Side-chain substitutions in a minibinder against a barnase inhibitor

The target was a barnase inhibitor from Pseudomonadota.

Target sequence: MRTVHVDGTKIKDWASFFDEFSSAFGFPDFFGRNMDAWIDCMTNLDEEFSSVYVQPGELVCVALDGAAEFKERCPDQFQAFVESAAFVNWRRLEIGEPAILVLSFNV

Starting binder sequence: GKSYNVTAEAPKEKIEALAEELRPFLQEALFEGKVLIMSPPSGSYVPNDPGRVFLAAFFLVQDEEAEEVLKKIEEIAKKYGVEVEIVNKN

Co-folded model of the target and the binder:
Amino acid sequence: MRTVHVDGTKIKDWASFFDEFSSAFGFPDFFGRNMDAWIDCMTNLDEEFSSVYVQPGELVCVALDGAAEFKERCPDQFQAFVESAAFVNWRRLEIGEPAILVLSFNV
Amino acid sequence: GKSYNVTAEAPKEKIEALAEELRPFLQEALFEGKVLIMSPPSGSYVPNDPGRVFLAAFFLVQDEEAEEVLKKIEEIAKKYGVEVEIVNKN
């Protein structure tokens, strides 16, 4: 399991949400800065072109630091994060690939 | 902590209702420090069985919280008429 920390104390809007995830996961420069693009990047973390690369079958733990502050400040971004993480796993299971995302909150 | 897999197979509408309640429950358990790691509840269509969905979730729970968390998951599943299988992975 590979753990990637995302600093929730730095997220205050959609721009900073995409900045912090892009920085933590090393999304490519052409990252579209929307939730569809976020889902695509996170779905492909077991691909060799991913900066945060994991072996097939390995889990990625998204450790959200300052999770309570992030949720209180940015309820829409927080809800989109949890829902999209679930959708990444659904999408992989639909094509016969193992789930890849697990979540941890550091409050 | 104790690791658990939760699985279920049921009609799509029931699985969707179950997932809709399980997700915020596990999310709140993460905030409370009762659960340390969770996969968001996710699933896939059952091959050649339209209208049915297989659901899976994984979580790591504090030893002292496990009984309460499992009991609540079973209560939620019963509410939607879904039979769940919960397997310890430790």

None of these binders was made or assayed, and all structures and effects on binding are predictions.

The first candidate changed binder Leu30 to Ala and Ser44 to Val. Leu30, in the first helix, had packed against target Phe105, and Ser44, in the third strand, against target Leu93 and Glu94. The pair was expected to reduce affinity sharply, and the starting design was kept. No reliable binding pose emerged. Alanine may have left a gap beside Phe105, but neither substitution could be blamed individually.

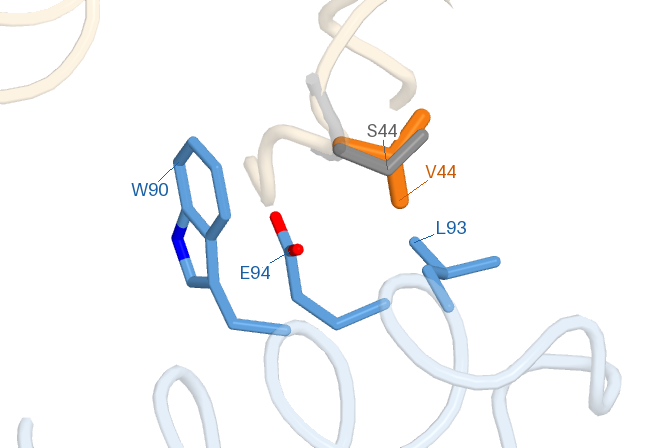
Ser44 to Val, overlaid on the earlier pose near target Trp90, Leu93 and Glu94, with the old side chain gray, the new one orange and target residues blue. Only one of the repeated predictions is pictured each time, with dashes for its possible hydrogen bonds; the text goes by what most predictions agree on, which may be fewer bonds.

Binder Met38, whose backbone in the second strand was hydrogen-bonded to that of target Leu103, was next changed to Ala. Affinity was expected to fall, and the binder could not be placed with confidence. Alanine can make the same backbone bond, so the methionine side chain probably helped hold the strand in position.

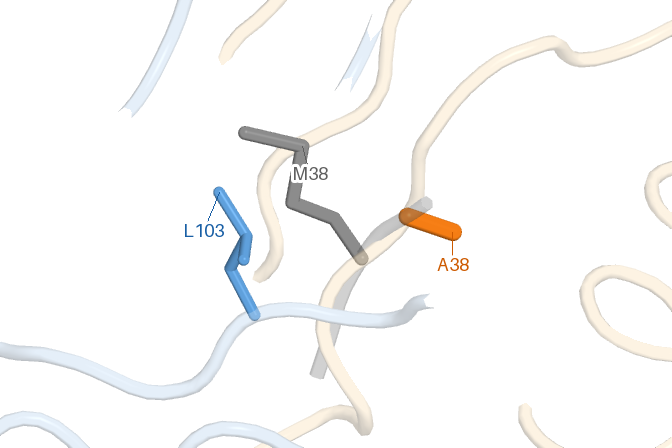
Met38 to Ala, beside target Leu103.

Gly43 to Ser added a side chain in the binder's third strand, where glycine had only grazed target Trp90. This was expected to reduce affinity, and the pose became uncertain. The site may have lacked room, or needed a backbone conformation that glycine adopts most easily.

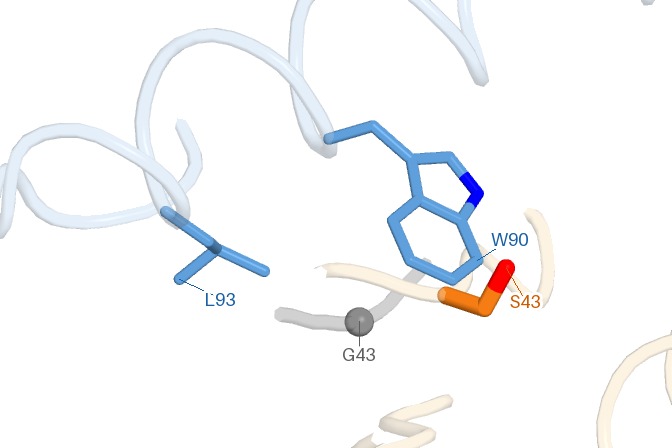
Gly43 to Ser, overlaid on the earlier pose near target Trp90 and Leu93.

Another candidate combined Leu30 to Lys with Pro40 to Val. Leu30 had rested on target Phe105, and Pro40, in a binder loop, on target Ala85, Ala86 and Leu103. A large reduction in affinity was expected, with no dependable pose. A charge on a nonpolar surface and the loss of proline's rigidity were both plausible causes.

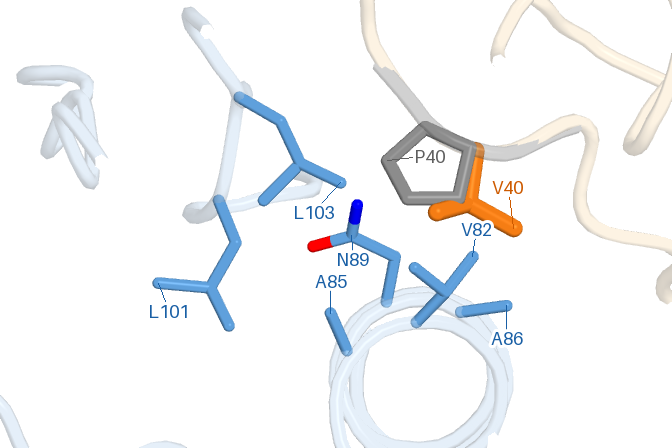
Pro40 to Val, overlaid on the earlier pose near target Ala85, Ala86 and Leu103.

In the third strand, binder Ser42 had hydrogen-bonded to the backbone of target Ala86 and lain against Asn89 and Trp90. Changing Ser42 to Leu was expected to lower affinity and left the binding arrangement unresolved. Leucine lacks a hydroxyl, and it may also have been too bulky here.

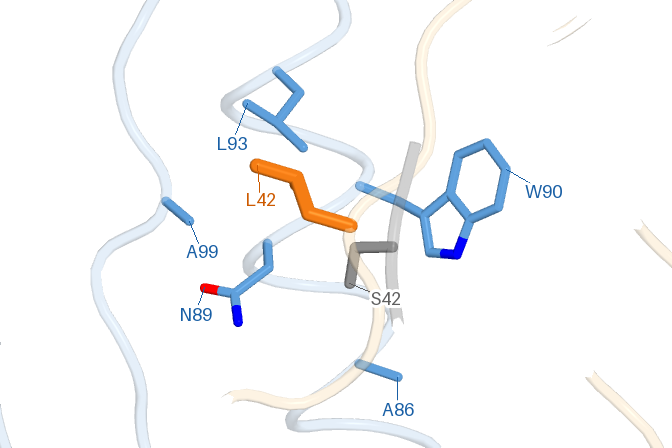
Ser42 to Leu, overlaid on the earlier pose near target Ala86, Asn89 and Trp90.

Gly43 to Leu put a large nonpolar group where the binder had just brushed target Trp90. The expected result was reduced affinity, again without a trustworthy pose. Since a small polar residue had also fared poorly, the trouble seemed to lie in having a side chain at all.

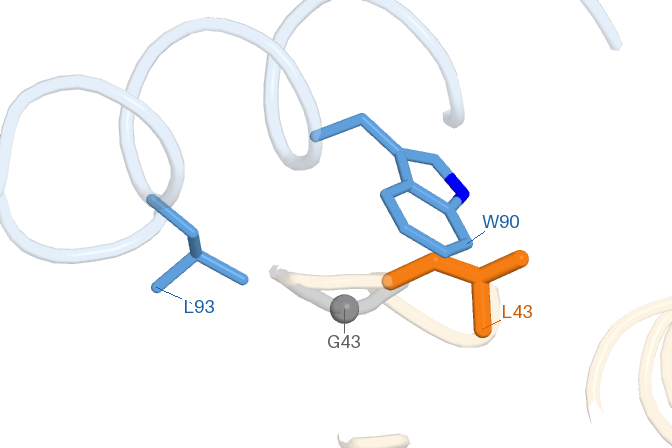
Gly43 to Leu, overlaid on the earlier pose near target Trp90 and Leu93.

Leu30 to Ile was then paired with Gly43 to Val, altering the binder's contact with target Phe105 and its faint one with Trp90. Together they were expected to reduce affinity, and no clear pose was found. The earlier results at Gly43 made valine a likely cause, leaving the effect of isoleucine unknown.

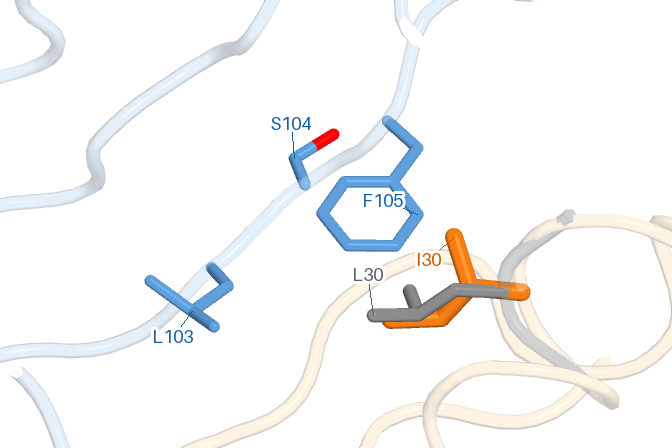
Leu30 to Ile, overlaid on the earlier pose near target Leu103, Ser104 and Phe105.

Phe31, in the binder's first helix, had nestled among target Ala67, Ala68, Lys71, Phe78, Phe105 and Val107. A candidate changed Phe31 to Val and, beside target Leu93 and Glu94, Ser44 to Arg. Affinity was expected to drop, and the complex was not modelled reliably. Valine was probably too small to replace the ring, although the two effects were not separated.

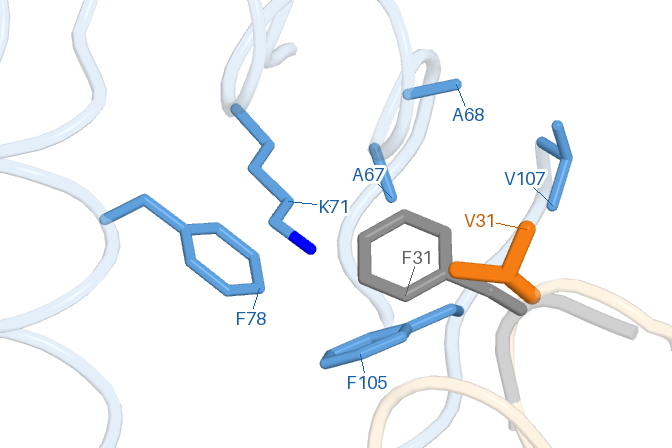
Phe31 to Val, overlaid on the earlier pose near target Lys71, Phe78, Phe105 and Val107.

Phe31 to Ser, made alone, placed a small polar residue in that same largely nonpolar pocket. It was expected to reduce affinity and yielded no credible pose. With both valine and serine, the likely cost was the broad packing of the aromatic ring.

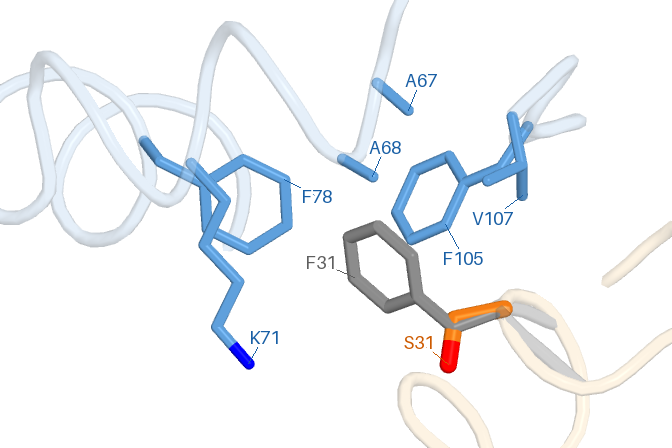
Phe31 to Ser, overlaid on the earlier pose near target Ala67, Ala68, Phe78 and Phe105.

In the fourth strand, binder Phe58 had made only marginal contact with target Val102. Phe58 to Tyr was expected to diminish affinity, and the pose was doubtful. So slight a contact did not explain this, though the added hydroxyl may have disturbed the binder's own packing.

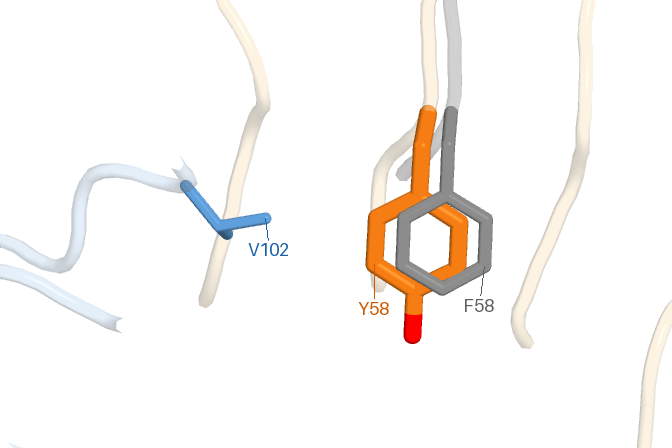
Phe58 to Tyr, beside target Val102.

Ser39 to Met lengthened a binder loop residue that had lightly touched target Asn89, Leu101 and Val102. Affinity was expected to stay about the same, so the starting design remained the best design so far. Methionine packed against target Ala99 and Val102, but this may only have offset the cost of ordering a flexible side chain.

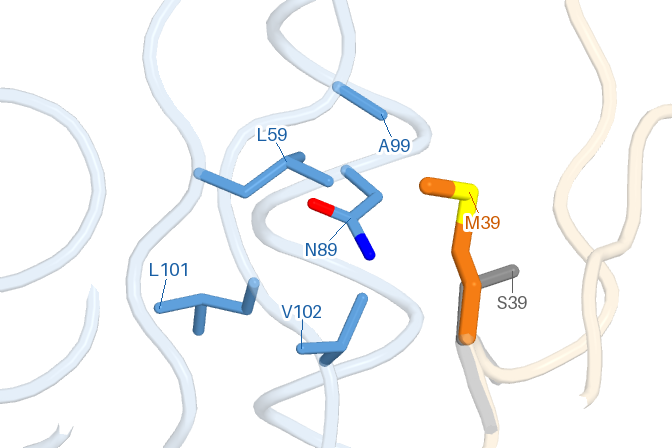
Ser39 to Met, near target Asn89, Ala99, Leu101 and Val102.

Further along the loop, binder Pro41, which had scarcely reached target Ala86, was changed to Trp. The substitution was expected to reduce affinity, and no convincing pose remained. Proline's value may have lain in shaping the loop.

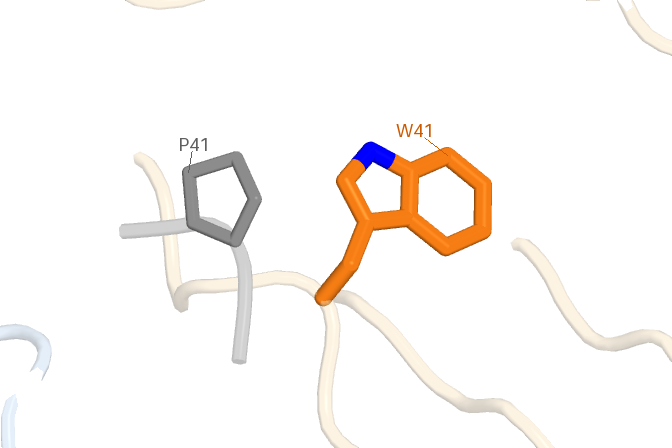
Pro41 to Trp, with no target residue close enough to be drawn.

Ser44 to Arg was then made on its own, where serine had lain against target Leu93 and Glu94. It was expected to enhance affinity, and this candidate became the best design so far. Arginine packed against the same residues. Its long aliphatic stem probably suited the leucine and its charge the nearby glutamate, although no salt bridge was identified. The result also pointed to Phe31 to Val as the harmful half of the earlier pair.

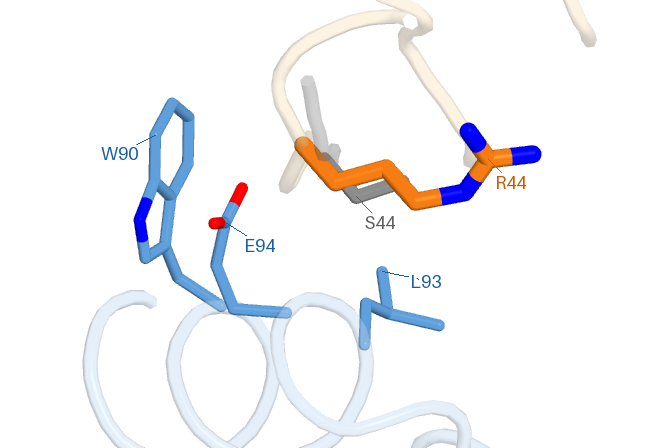
Ser44 to Arg, near target Trp90, Leu93 and Glu94.

With Arg44 in place, the next candidate changed Gln27 to Leu and Ile37 to Leu. In that design, binder Gln27 in the first helix had touched target Val82, and Ile37 in the second strand had touched target Met1, Cys61 and Val102. The pair was expected to enhance affinity greatly, and both substitutions were carried forward. Leu27 packed against target Val82 and Phe105, while Leu37 lay against Val102 and Ser104. Leucine plausibly matched the nonpolar patch better than glutamine had, but the credit could not be divided.

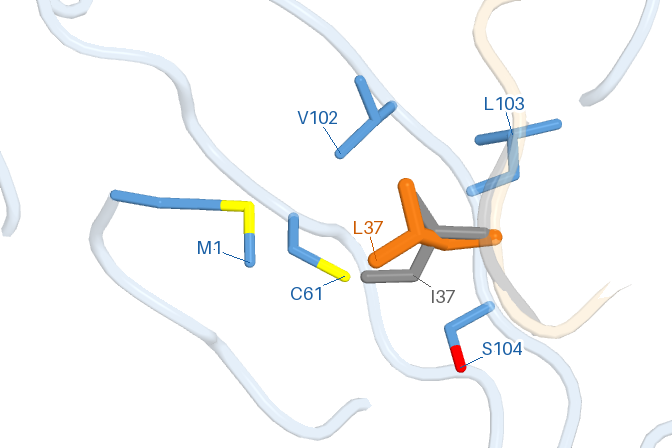
Ile37 to Leu, near target Met1, Cys61, Val102 and Ser104.

Arg44 to Tyr placed an aromatic ring at the binder's contact with target Leu93 and Glu94. Relative to the best design so far, affinity was expected to decline, and arginine was retained. Tyrosine kept both neighbors, but binder Val53 lost its packing against target Trp90. The stiffer, uncharged side chain may have shifted this part of the binder and given up an attraction to Glu94.

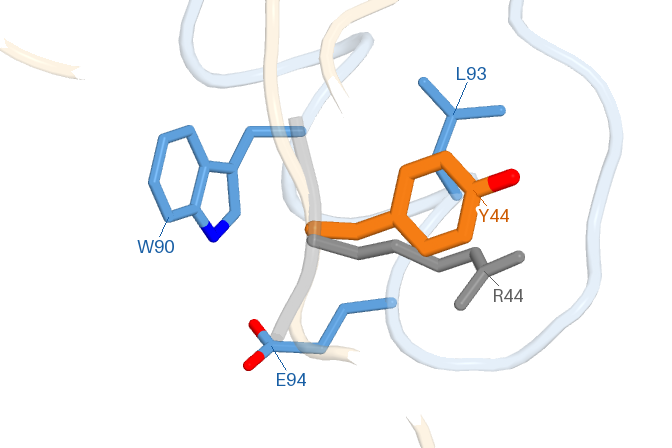
Arg44 to Tyr, near target Trp90, Leu93 and Glu94.

Pro24 to Asp altered a residue in the binder's first helix that had no persistent contact with the target. A large enhancement of affinity was expected, making this the best design so far. Asp24 made no lasting contact either. Elsewhere, binder Leu30 and Met38 gained packing against target Leu103, while Ser42 lost its hydrogen bond to target Ala86. The effect was presumably indirect: proline disrupts helical hydrogen bonding, and its removal may have let the helix settle more closely.

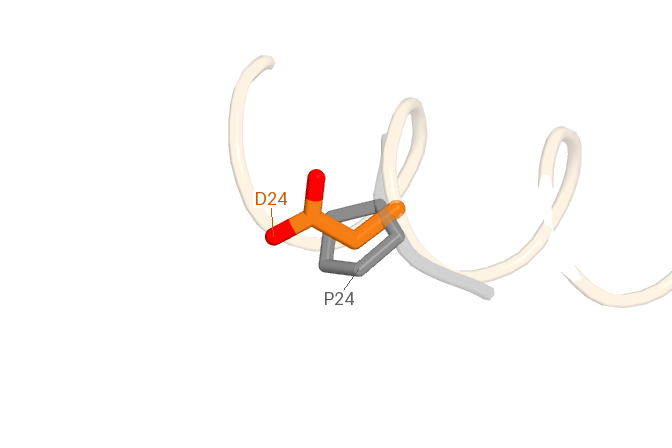
Pro24 to Asp, with no target residue close enough to be drawn.

A further candidate combined Glu28 to Asp with Ser42 to Ile. Binder Glu28, in the first helix, had not engaged the target consistently, whereas Ser42 had packed against target Asn89 and Trp90. The combination was expected to reduce affinity and was not kept. Asp28 stayed clear of the target, and Ile42 additionally reached target Ala86 and Leu93. Binder Leu37 gained contact with target Met1, and a backbone hydrogen bond to target Trp90 shifted from binder Pro41 to Gly43. However, binder Leu30 and Met38 lost their packing against target Leu103. Bulk at position 42 may have displaced the binder, consistent with the leucine result, although aspartate could also have destabilized the helix.

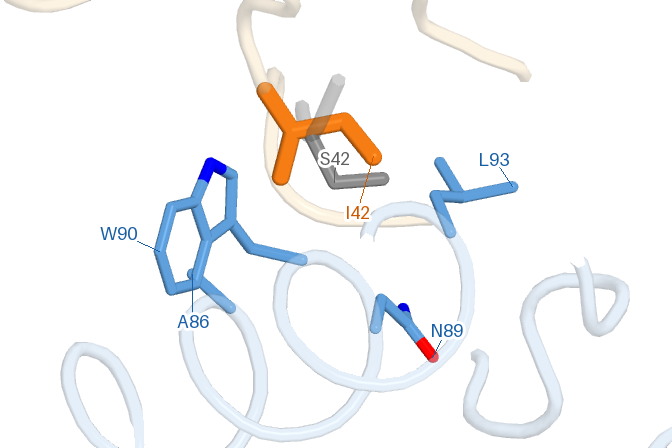
Ser42 to Ile, near target Ala86, Asn89, Trp90 and Leu93.

The best design overall carried Pro24 to Asp, Gln27 to Leu, Ile37 to Leu and Ser44 to Arg. It was expected to have far higher affinity than the starting design, and its interface was predicted with confidence.

Final binder sequence: GKSYNVTAEAPKEKIEALAEELRDFLLEALFEGKVLLMSPPSGRYVPNDPGRVFLAAFFLVQDEEAEEVLKKIEEIAKKYGVEVEIVNKN

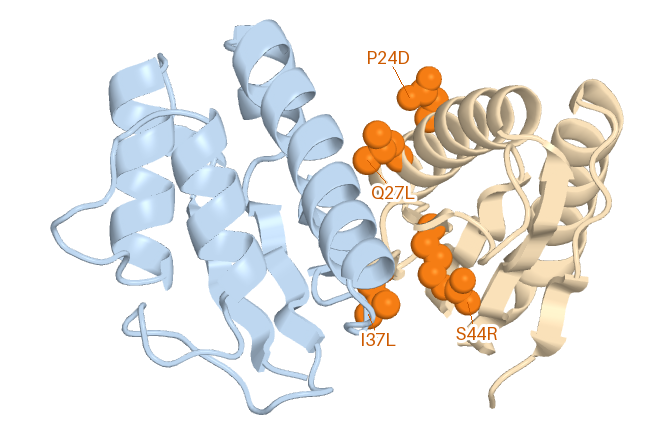
The final complex, with the target pale blue, the binder pale orange and the side chains that differ from the start as orange spheres.

The predictions favored a nonpolar helical face on the binder, with Leu27 and Leu30 covering target Val82, Leu103 and Phe105, and an aromatic Phe31 in the pocket around target Phe78 and Phe105. Alongside it, the backbones of binder Leu36 and Met38 hydrogen-bonded to target Ser104 and Leu103, supported by nonpolar packing from Leu37, Met38 and Pro40. The evidence for the leucines at 27, 30 and 37 and for Pro40 came only from paired substitutions. Near target Trp90, the models preferred binder Pro41, a small Ser42 and Gly43, with Val53 packing on the tryptophan. Beside target Leu93 and Glu94, they favored a long, positively charged residue at binder position 44, with the backbone of Tyr45 bonded to Glu94.

The predictions disfavored shrinking binder Phe31 or Met38, enlarging positions 41 to 43, placing tyrosine at 44 or 58, and keeping proline at 24. Added contacts alone did not ensure higher predicted affinity.